Designing a helical minibinder against a barstar domain protein

The surface this binder covers is mostly helical, with a patch of tyrosine and methionine side chains bordered by asparagines, glutamines, serines and some charged residues. It belongs to a barstar (barnase inhibitor) domain-containing protein from Pseudanabaenaceae.

The target sequence is: MTKFYQFAPEVCAFFSKDRDFAETLFQEKGLKTFWVDGKKCPTSKDFVEQLALAVQFPGEELSLNILSQELSNLDWFDAKKFGICISDADLLFASGNRYMWQYLLGMAQNIQSNVEDFNRPSISWLLQMEKSKIEELQEFFEQELGFVVQYLN

The starting design, a minibinder of 93 residues, is: MEEEEEEFREEFRELLEDFRELAEKLRRLIEEGADKREIRNAFRELIFAVFENFRFLRRVRRRFPDLYEEFKEEANGLFDEFMEFMEEEEENR

Predicted starting complex, target first:
């Protein structure tokens, strides 16, 4: 059984060495999944590029703010539930501004509000990393980012 | 229609001024070497302001799609400029 560590609503970490097994589990849960390689995202600029590629973003202009707004609609796919999986997610923003994790949490919350208010498809953020890194990231969230008032456990 | 559009323009200007004030506050805290907690809280306030703007822009898009595109371009330019500042400050730390 794969254990999930919830950092915020719809933002969870997990560890698994077998991507095909994790993918099968997510498909059994009804998720259309996209994979972002965290090793390729040491800065927020890299993250924007990799995320846009993963979700096949159709827009002509790309920035973090543009992508964030368009993900809250996610209307270029016909699915009701999505999973954005980030492999080696502990490396995300590791060579840039690590407080950009607050942006990712804000984006997840904004998307969730659209699910509730406008019946839009949901997005789950699934952060794959080694188990010891999950504990390190949780400490970072608690100590450096502070509590996000609206996340559970 | 012109009156409603002008109301959106006024609200947008106020939201951007609020963002600029928060960004200037954060910039000063970093330059002064403020406590990490103060800097973190200021950054969180700034991020909340970004997403408040996104919610406002959704209301504009429903009524005035051309105005939405104008506001989106201006807001994203401002927000992206500040995000670049934050990346540069982390590299120099």
């Amino acid at each position: 059984m794969t254990k999930f560590y919830q950092f915020a609503p719809e933002v969870c970490a997990f560890f698994s060495k077998d991507r095909d097994f994790a993918e099968t589990l997510f498909q059994e849960k009804g998720l259309k999944t996209f994979w972002v390689d965290g090793k390729k995202c040491p800065t927020s600029k890299d993250f924007v590029e990799q995320l846009a590629l993963a979700v096949q973003f159709p827009g002509e202009e790309l920035s973090l703010n543009i992508l964030s707004q368009e993900l809250s609609n996610l209307d270029w796919f016909d699915a009701k539930k999505f999973g954005i999986c980030i492999s080696d997610a502990d490396l995300l923003f590791a060579s840039g501004n690590r407080y950009m994790w607050q942006y990712l949490l804000g984006m997840a919350q904004n998307i969730q509000s659209n699910v509730e208010d406008f019946n839009r498809p949901s997005i789950s953020w699934l952060l794959q990393m080694e188990k010891s890194k999950i504990e390190e990231l949780q400490e970072f969230f608690e100590q450096e980012l502070g509590f996000v008032v609206q996340y559970l456990n | 229609m012109e009156e409603e559009e002008e109301e959106f323009r006024e609200e947008f200007r106020e939201l951007l001024e609020d963002f600029r004030e928060l960004a200037e506050k954060l910039r000063r805290l970093i330059e002064e070497g403020a406590d990490k907690r103060e800097i973190r809280n200021a950054f969180r306030e700034l991020i909340f302001a970004v997403f408040e703007n996104f919610r406002f822009l959704r209301r504009v898009r429903r009524r005035f799609p051309d105005l939405y595109e104008e506001f989106k371009e201006e807001a994203n330019g401002l927000f992206d400029e500040f995000m670049e500042f934050m990346e540069e400050e982390e590299e120099n730390r």

Every structure here is computed, and every effect reflects a calculated assessment of the interface, not a measurement.

Target residues are always identified as such, and all others are the binder's. At the start, helix 2 of the binder lays F43, I47 and F51 along the target helix running from Y99 to N110. Helix 3 places M83 against target M100 and Y103, with hydrogen bonds from D80 and E87 on either side. Each candidate is made from the best design so far, the incumbent, and is compared with it.

Candidate 1, with F51S and F79Q, is a far poorer predicted binder. In the incumbent, F51 rests against target Y103, G106, M107 and N110, while F79 on helix 3 leans on target N65. The mutant cannot be placed reliably on the target. Glycine has no side chain, so target G106 probably leaves a hollow that a ring can fill and serine cannot, though either mutation may contribute.

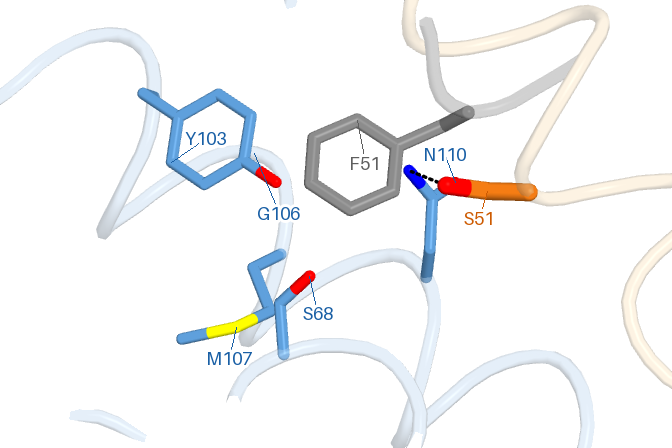
F51S is shown with the old side chain in gray, the new one in orange, and target residues including Y103, G106, M107 and N110 in blue. Here and below, any dashes link polar atoms that lie close in one sampled model; the text follows the consensus of the predictions, so the two can differ.

Candidate 2 combines K36R with N76Q and ranks worse. K36 on helix 2 forms a salt bridge with target E144, whereas arginine, despite its equal charge, finds no lasting partner. On helix 3, N76 only grazes target N65, I66 and Q69, and the longer glutamine settles against target I66. The lost salt bridge plausibly outweighs this added packing.

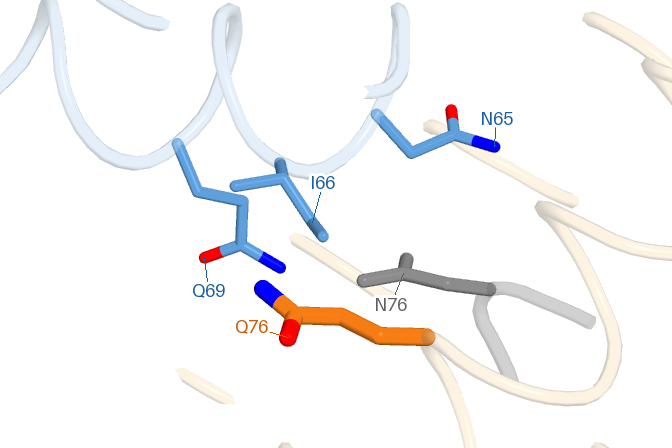
N76Q appears beside target N65, I66 and Q69.

For candidate 3, R44A with F79A, the predicted effect is negative. R44 on helix 2 donates a hydrogen bond to the backbone of target L145, but alanine merely brushes target Q102. A79 scarcely reaches target N65, which also loses its hydrogen bond from D80. New contacts from F54, N76 and E90 apparently do not compensate for trimming the two long side chains.

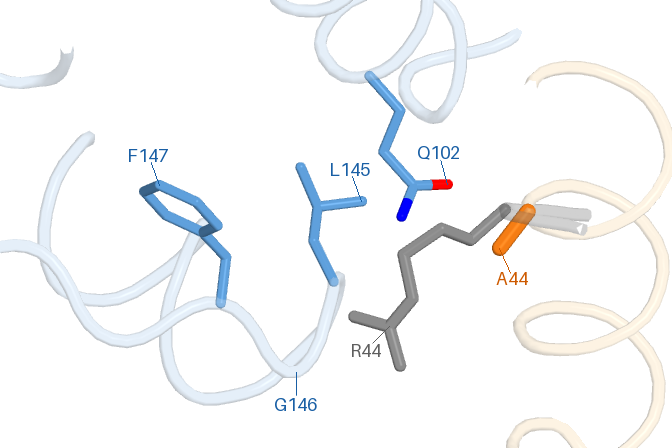
R44A is drawn with target Q102, L145, G146 and F147.

Candidate 4 carries N76T, D80T and E90N, all on helix 3, and is strongly disfavored by the calculation. N76 has little contact to lose, but D80 hydrogen bonds to target S63 and N65, and E90 lies against the target loop at G96 and N97. No dependable complex emerges. Threonine lacks aspartate's carboxylate, and its branching near the backbone suits helices poorly, which offers a likely but unisolated cause.

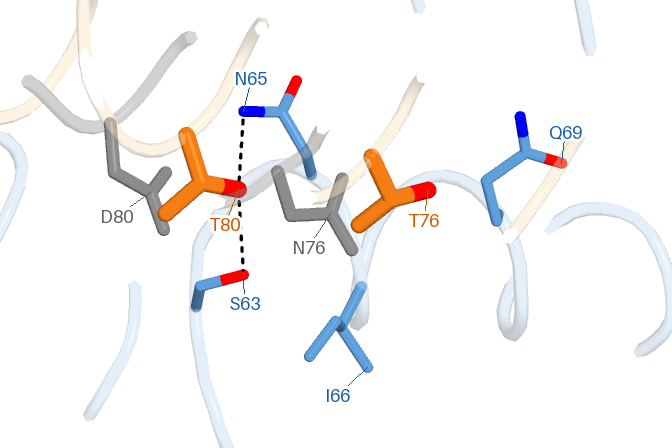
N76T and D80T are shown with target S63, N65, I66 and Q69.

In candidate 5, I39Q and I47E on helix 2 are predicted to weaken binding greatly. I39 only skims target Y99, while I47 sits against target Y103. The mutant has no well-defined position on the target. A reasonable inference is that glutamate at 47 brings a charge into a nonpolar contact, where shedding its water is costly.

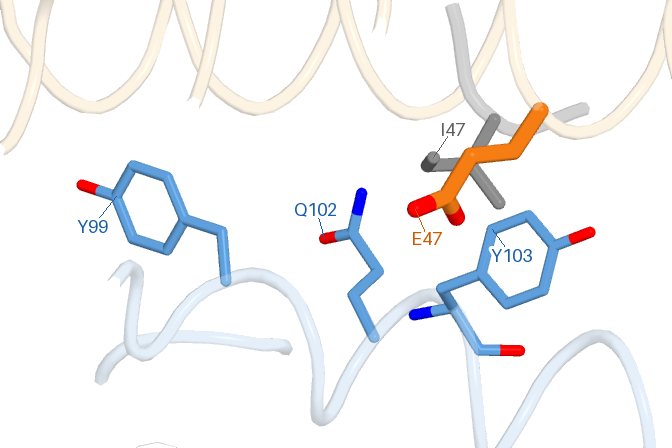
I47E is seen alongside target Y99, Q102 and Y103.

Candidate 6, with F51H, R58L and N76T, ranks far worse. Histidine offers a smaller, more polar ring to the patch around target G106. Farther along helix 2, leucine cannot reproduce the hydrogen bonds from R58 to target N110 and N114, and threonine again replaces the lightly engaged N76. The modelled complex is too uncertain to show which change matters most.

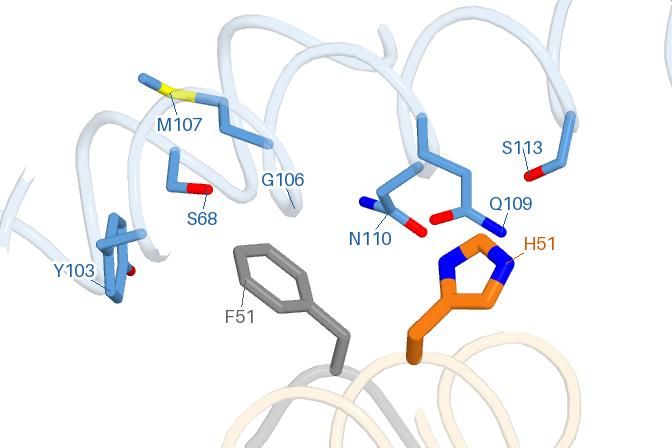
F51H, overlaid on the incumbent's pose, is drawn with target residues including Y103, G106, M107 and N110.

The calculation on candidate 7, R44E with F79P, disfavors it heavily. Glutamate cannot donate the hydrogen bond that R44 gives the backbone of target L145. Proline removes the ring lying on target N65 and, having no backbone NH, probably distorts helix 3. No trustworthy arrangement is found, and the starting design remains the incumbent.

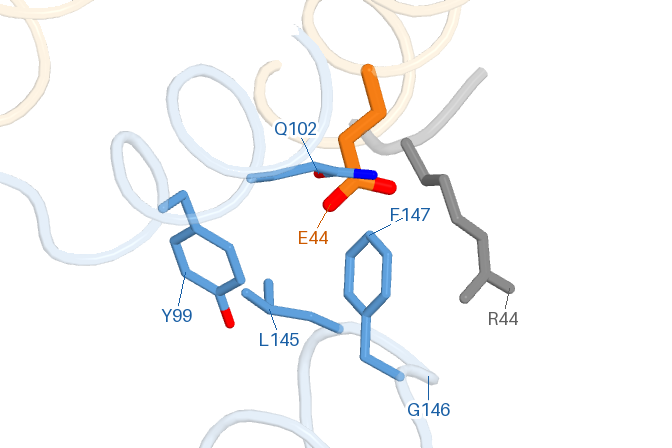
R44E is shown near target Y99, Q102, L145, G146 and F147.

Candidate 8 brings I39K, F54Q and E84D, and it is a better predicted binder. F54 on helix 2 lies against target N65 and Q69, polar neighbors for a phenyl ring. Glutamine keeps the contact with target Q69 and adds hydrogen bonds to target S68 and N110. On helix 3, D84 forms a salt bridge with target K45 where E84 has no stable partner, while K39 makes no persistent contact. Better polar pairing probably explains the gain, and all three mutations are carried forward.

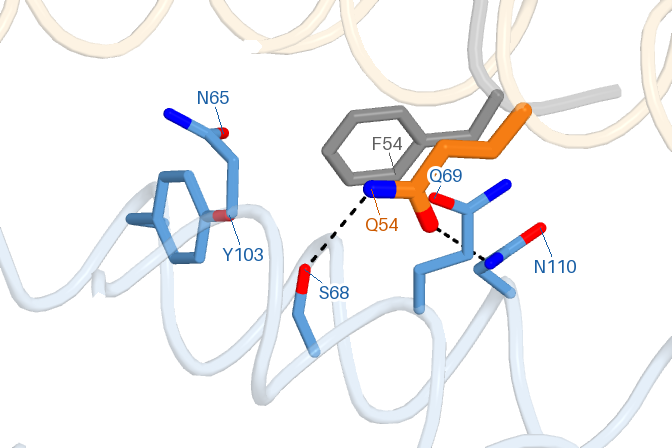
F54Q appears among target N65, S68, Q69, Y103 and N110.

With R44L, F51Y and E91M, candidate 9 has a large negative predicted effect. Leucine touches target Q102 but gives up the hydrogen bonds that R44 now makes to target Q102 and L145. Y51 retains the packing of F51 and even adds a hydrogen bond to the backbone of target Y103, so its contacts reveal no defect. Position 91 on helix 3 stays marginal, passing from target T43 to Y99. Losing the arginine is the most visible cost, although the added hydroxyl may also fit poorly.

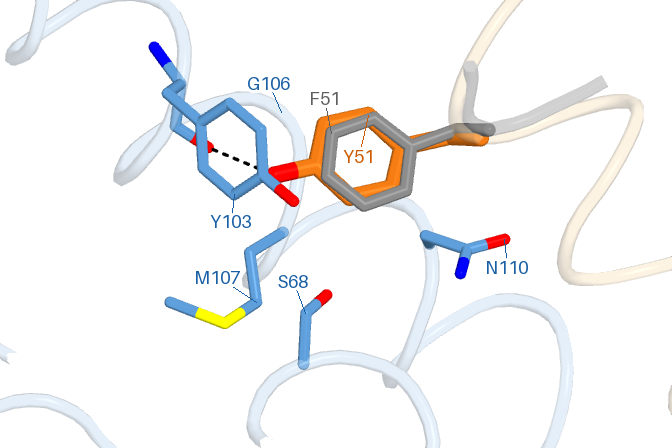
F51Y is drawn with target S68, Y103, G106, M107 and N110.

Candidate 10, with I47F, F51I and Y68L, is a much poorer predicted binder. The first two mutations swap the side chains facing target Y103 and its neighbors, and Y68L removes a helix 3 hydrogen bond to target Q69. The prediction settles on no clear binding mode. Since the swap preserves overall hydrophobicity, shape may matter at 47 and 51, but the loss of Y68 clouds that reading.

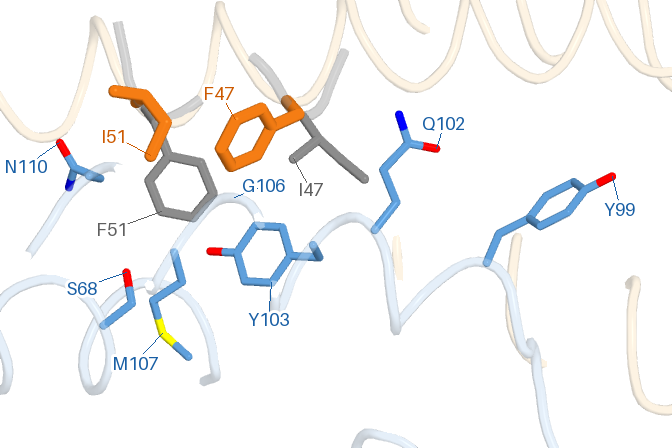
F51I and I47F are shown with target residues including Q102, Y103, G106 and M107.

Candidate 11 introduces F43H, M83F and E90A and is favored by the calculation. F43 rests on target Y99 and M100; histidine stays against target Y99 while hydrogen bonding to target N97 and Q102. A polar ring seems well suited to this edge of the nonpolar patch. F83 covers target M100 and Y103 as methionine does, with a broader, stiffer side chain. A90 keeps the contact with target G96 and N97, suggesting that it needs no charge. Although the D84 salt bridge drops out, this candidate becomes the incumbent.

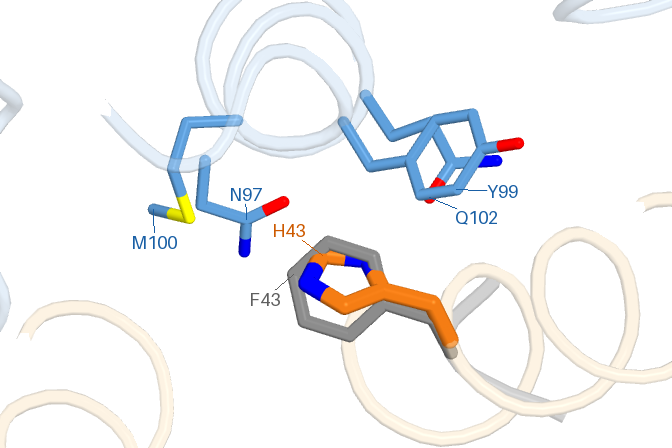
F43H is seen with target N97, Y99, M100 and Q102.

Candidate 12, made with R40N, R58S and M86A, ranks far worse. R40 on helix 2 stretches across target Y99, E144 and L145. Asparagine keeps the packing on target Y99 and a hydrogen bond to the backbone of target E144, but loses the link to target Q102. S58 trades hydrogen bonds to target N110 and N114 for contact with target F118, and position 86 on helix 3 hardly meets target N97 in either form. H43 also loses its hydrogen bond to target N97, so the damage may be spread along the interface.

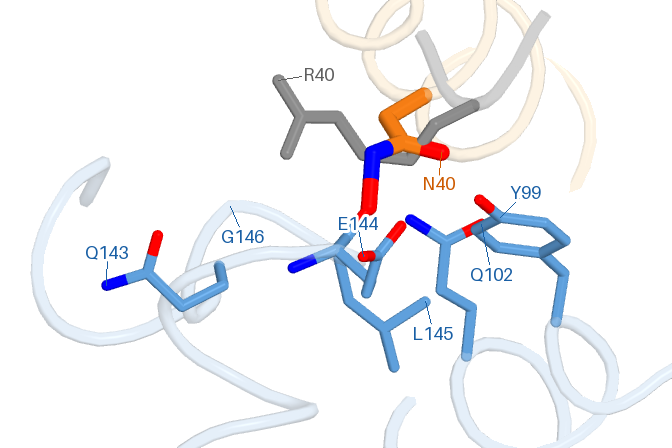
R40N is drawn with target residues including Y99, Q102, E144 and L145.

In candidate 13, R40N and I47L are predicted to weaken binding sharply. N40 makes the same reduced contacts, and L47 meets target Q102 and Y103 just as isoleucine does. Elsewhere, H43 loses its bond to target N97, F83 leaves target M100 and A90 leaves target G96, although the D84 salt bridge returns. The pair may shift how both helices sit on the target.

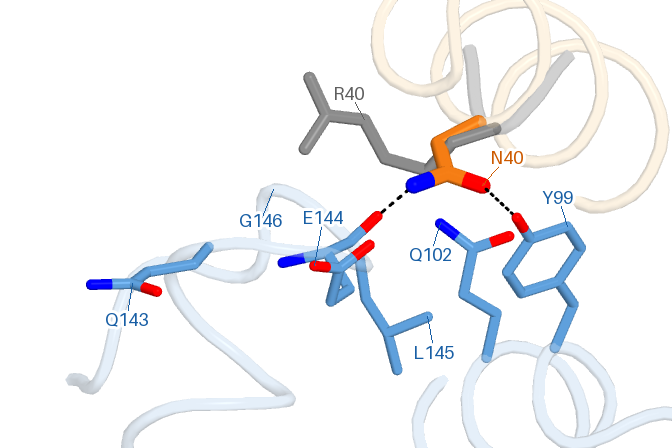
R40N appears beside target Y99, Q102 and the stretch from Q143 to G146.

Candidate 14 pairs R40N with N76A, and the predicted effect is positive. Here N40 hydrogen bonds to target Q102 as well as to the backbone of target E144, and it touches target L145. A76 keeps contact with target I66 while releasing target N65; alanine favors helices and plausibly suits that nonpolar neighbor. On helix 2, Q54 and L57 gain contacts with target Q69, and R61 with target N73. Both mutations enter the incumbent. R40N alone therefore cannot account for the two preceding results, which appear to depend on its companions.

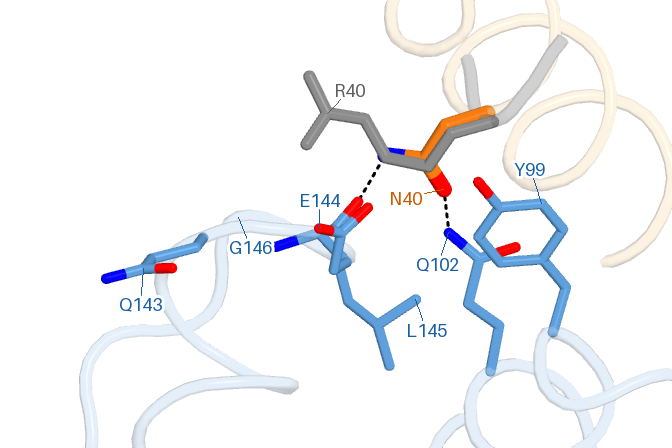
R40N is shown with target Y99, Q102, Q143, E144, L145 and G146.

Candidate 15, with N40R and R58S, ranks better. The restored arginine lies on target Y99 and L145 without the hydrogen bonds of N40. Serine gives up the bond from R58 to target N110, keeps one to target N114 and touches target F118. Meanwhile A76 and D80 gain contacts with target N65 as Q54 loses a bond to it. A small residue at 58 may let the helices settle differently, but the two mutations are not tested separately. Both are kept.

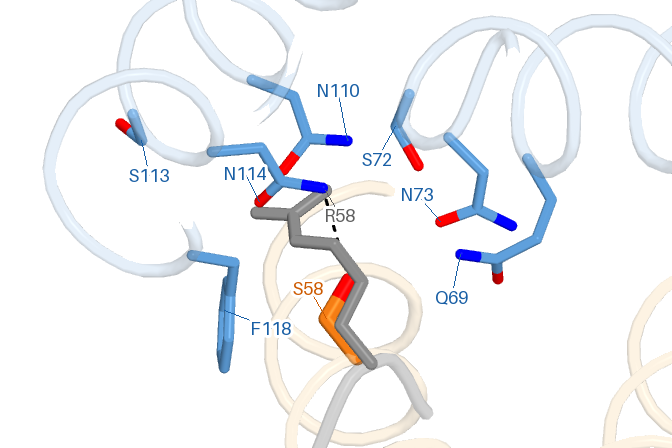
R58S is drawn with target residues including N110, S113, N114 and F118.

Candidate 15 is the best design overall and a far better predicted binder than the start. It carries I39K, F43H, F54Q, R58S, N76A, M83F, E84D and E90A.

Its sequence is: MEEEEEEFREEFRELLEDFRELAEKLRRLIEEGADKREKRNAHRELIFAVFENQRFLSRVRRRFPDLYEEFKEEAAGLFDEFFDFMEEEAENR

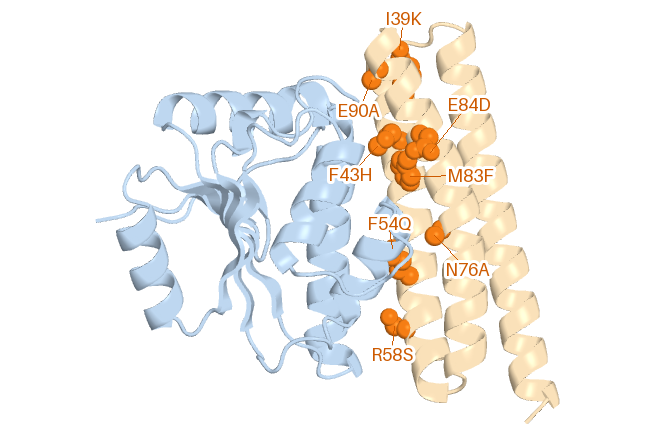
The whole final complex shows the target in pale blue and the binder in pale orange, with side chains that differ from the start as orange spheres.

Because the mutations come in groups, preferences at single positions remain inferences. The predictions favor a nonpolar center around target Y103, with isoleucine at 47, phenylalanine at 51 and a large hydrophobic residue such as phenylalanine at 83. Around it they favor polar partners: H43 for target N97 and Q102, R44 for the backbone of target L145, Q54 for target S68 and N110, and D80 for target S63 and N65. K36 and D84 complement target E144 and K45, Y68 and F79 are retained, and small side chains serve at 58, 76 and 90. Position 40 accepts arginine or, in some settings, asparagine. The predictions disfavor combinations that replace F51, R44 or F79, charge or reshape position 47, or put proline or threonine into the contact face of helix 3.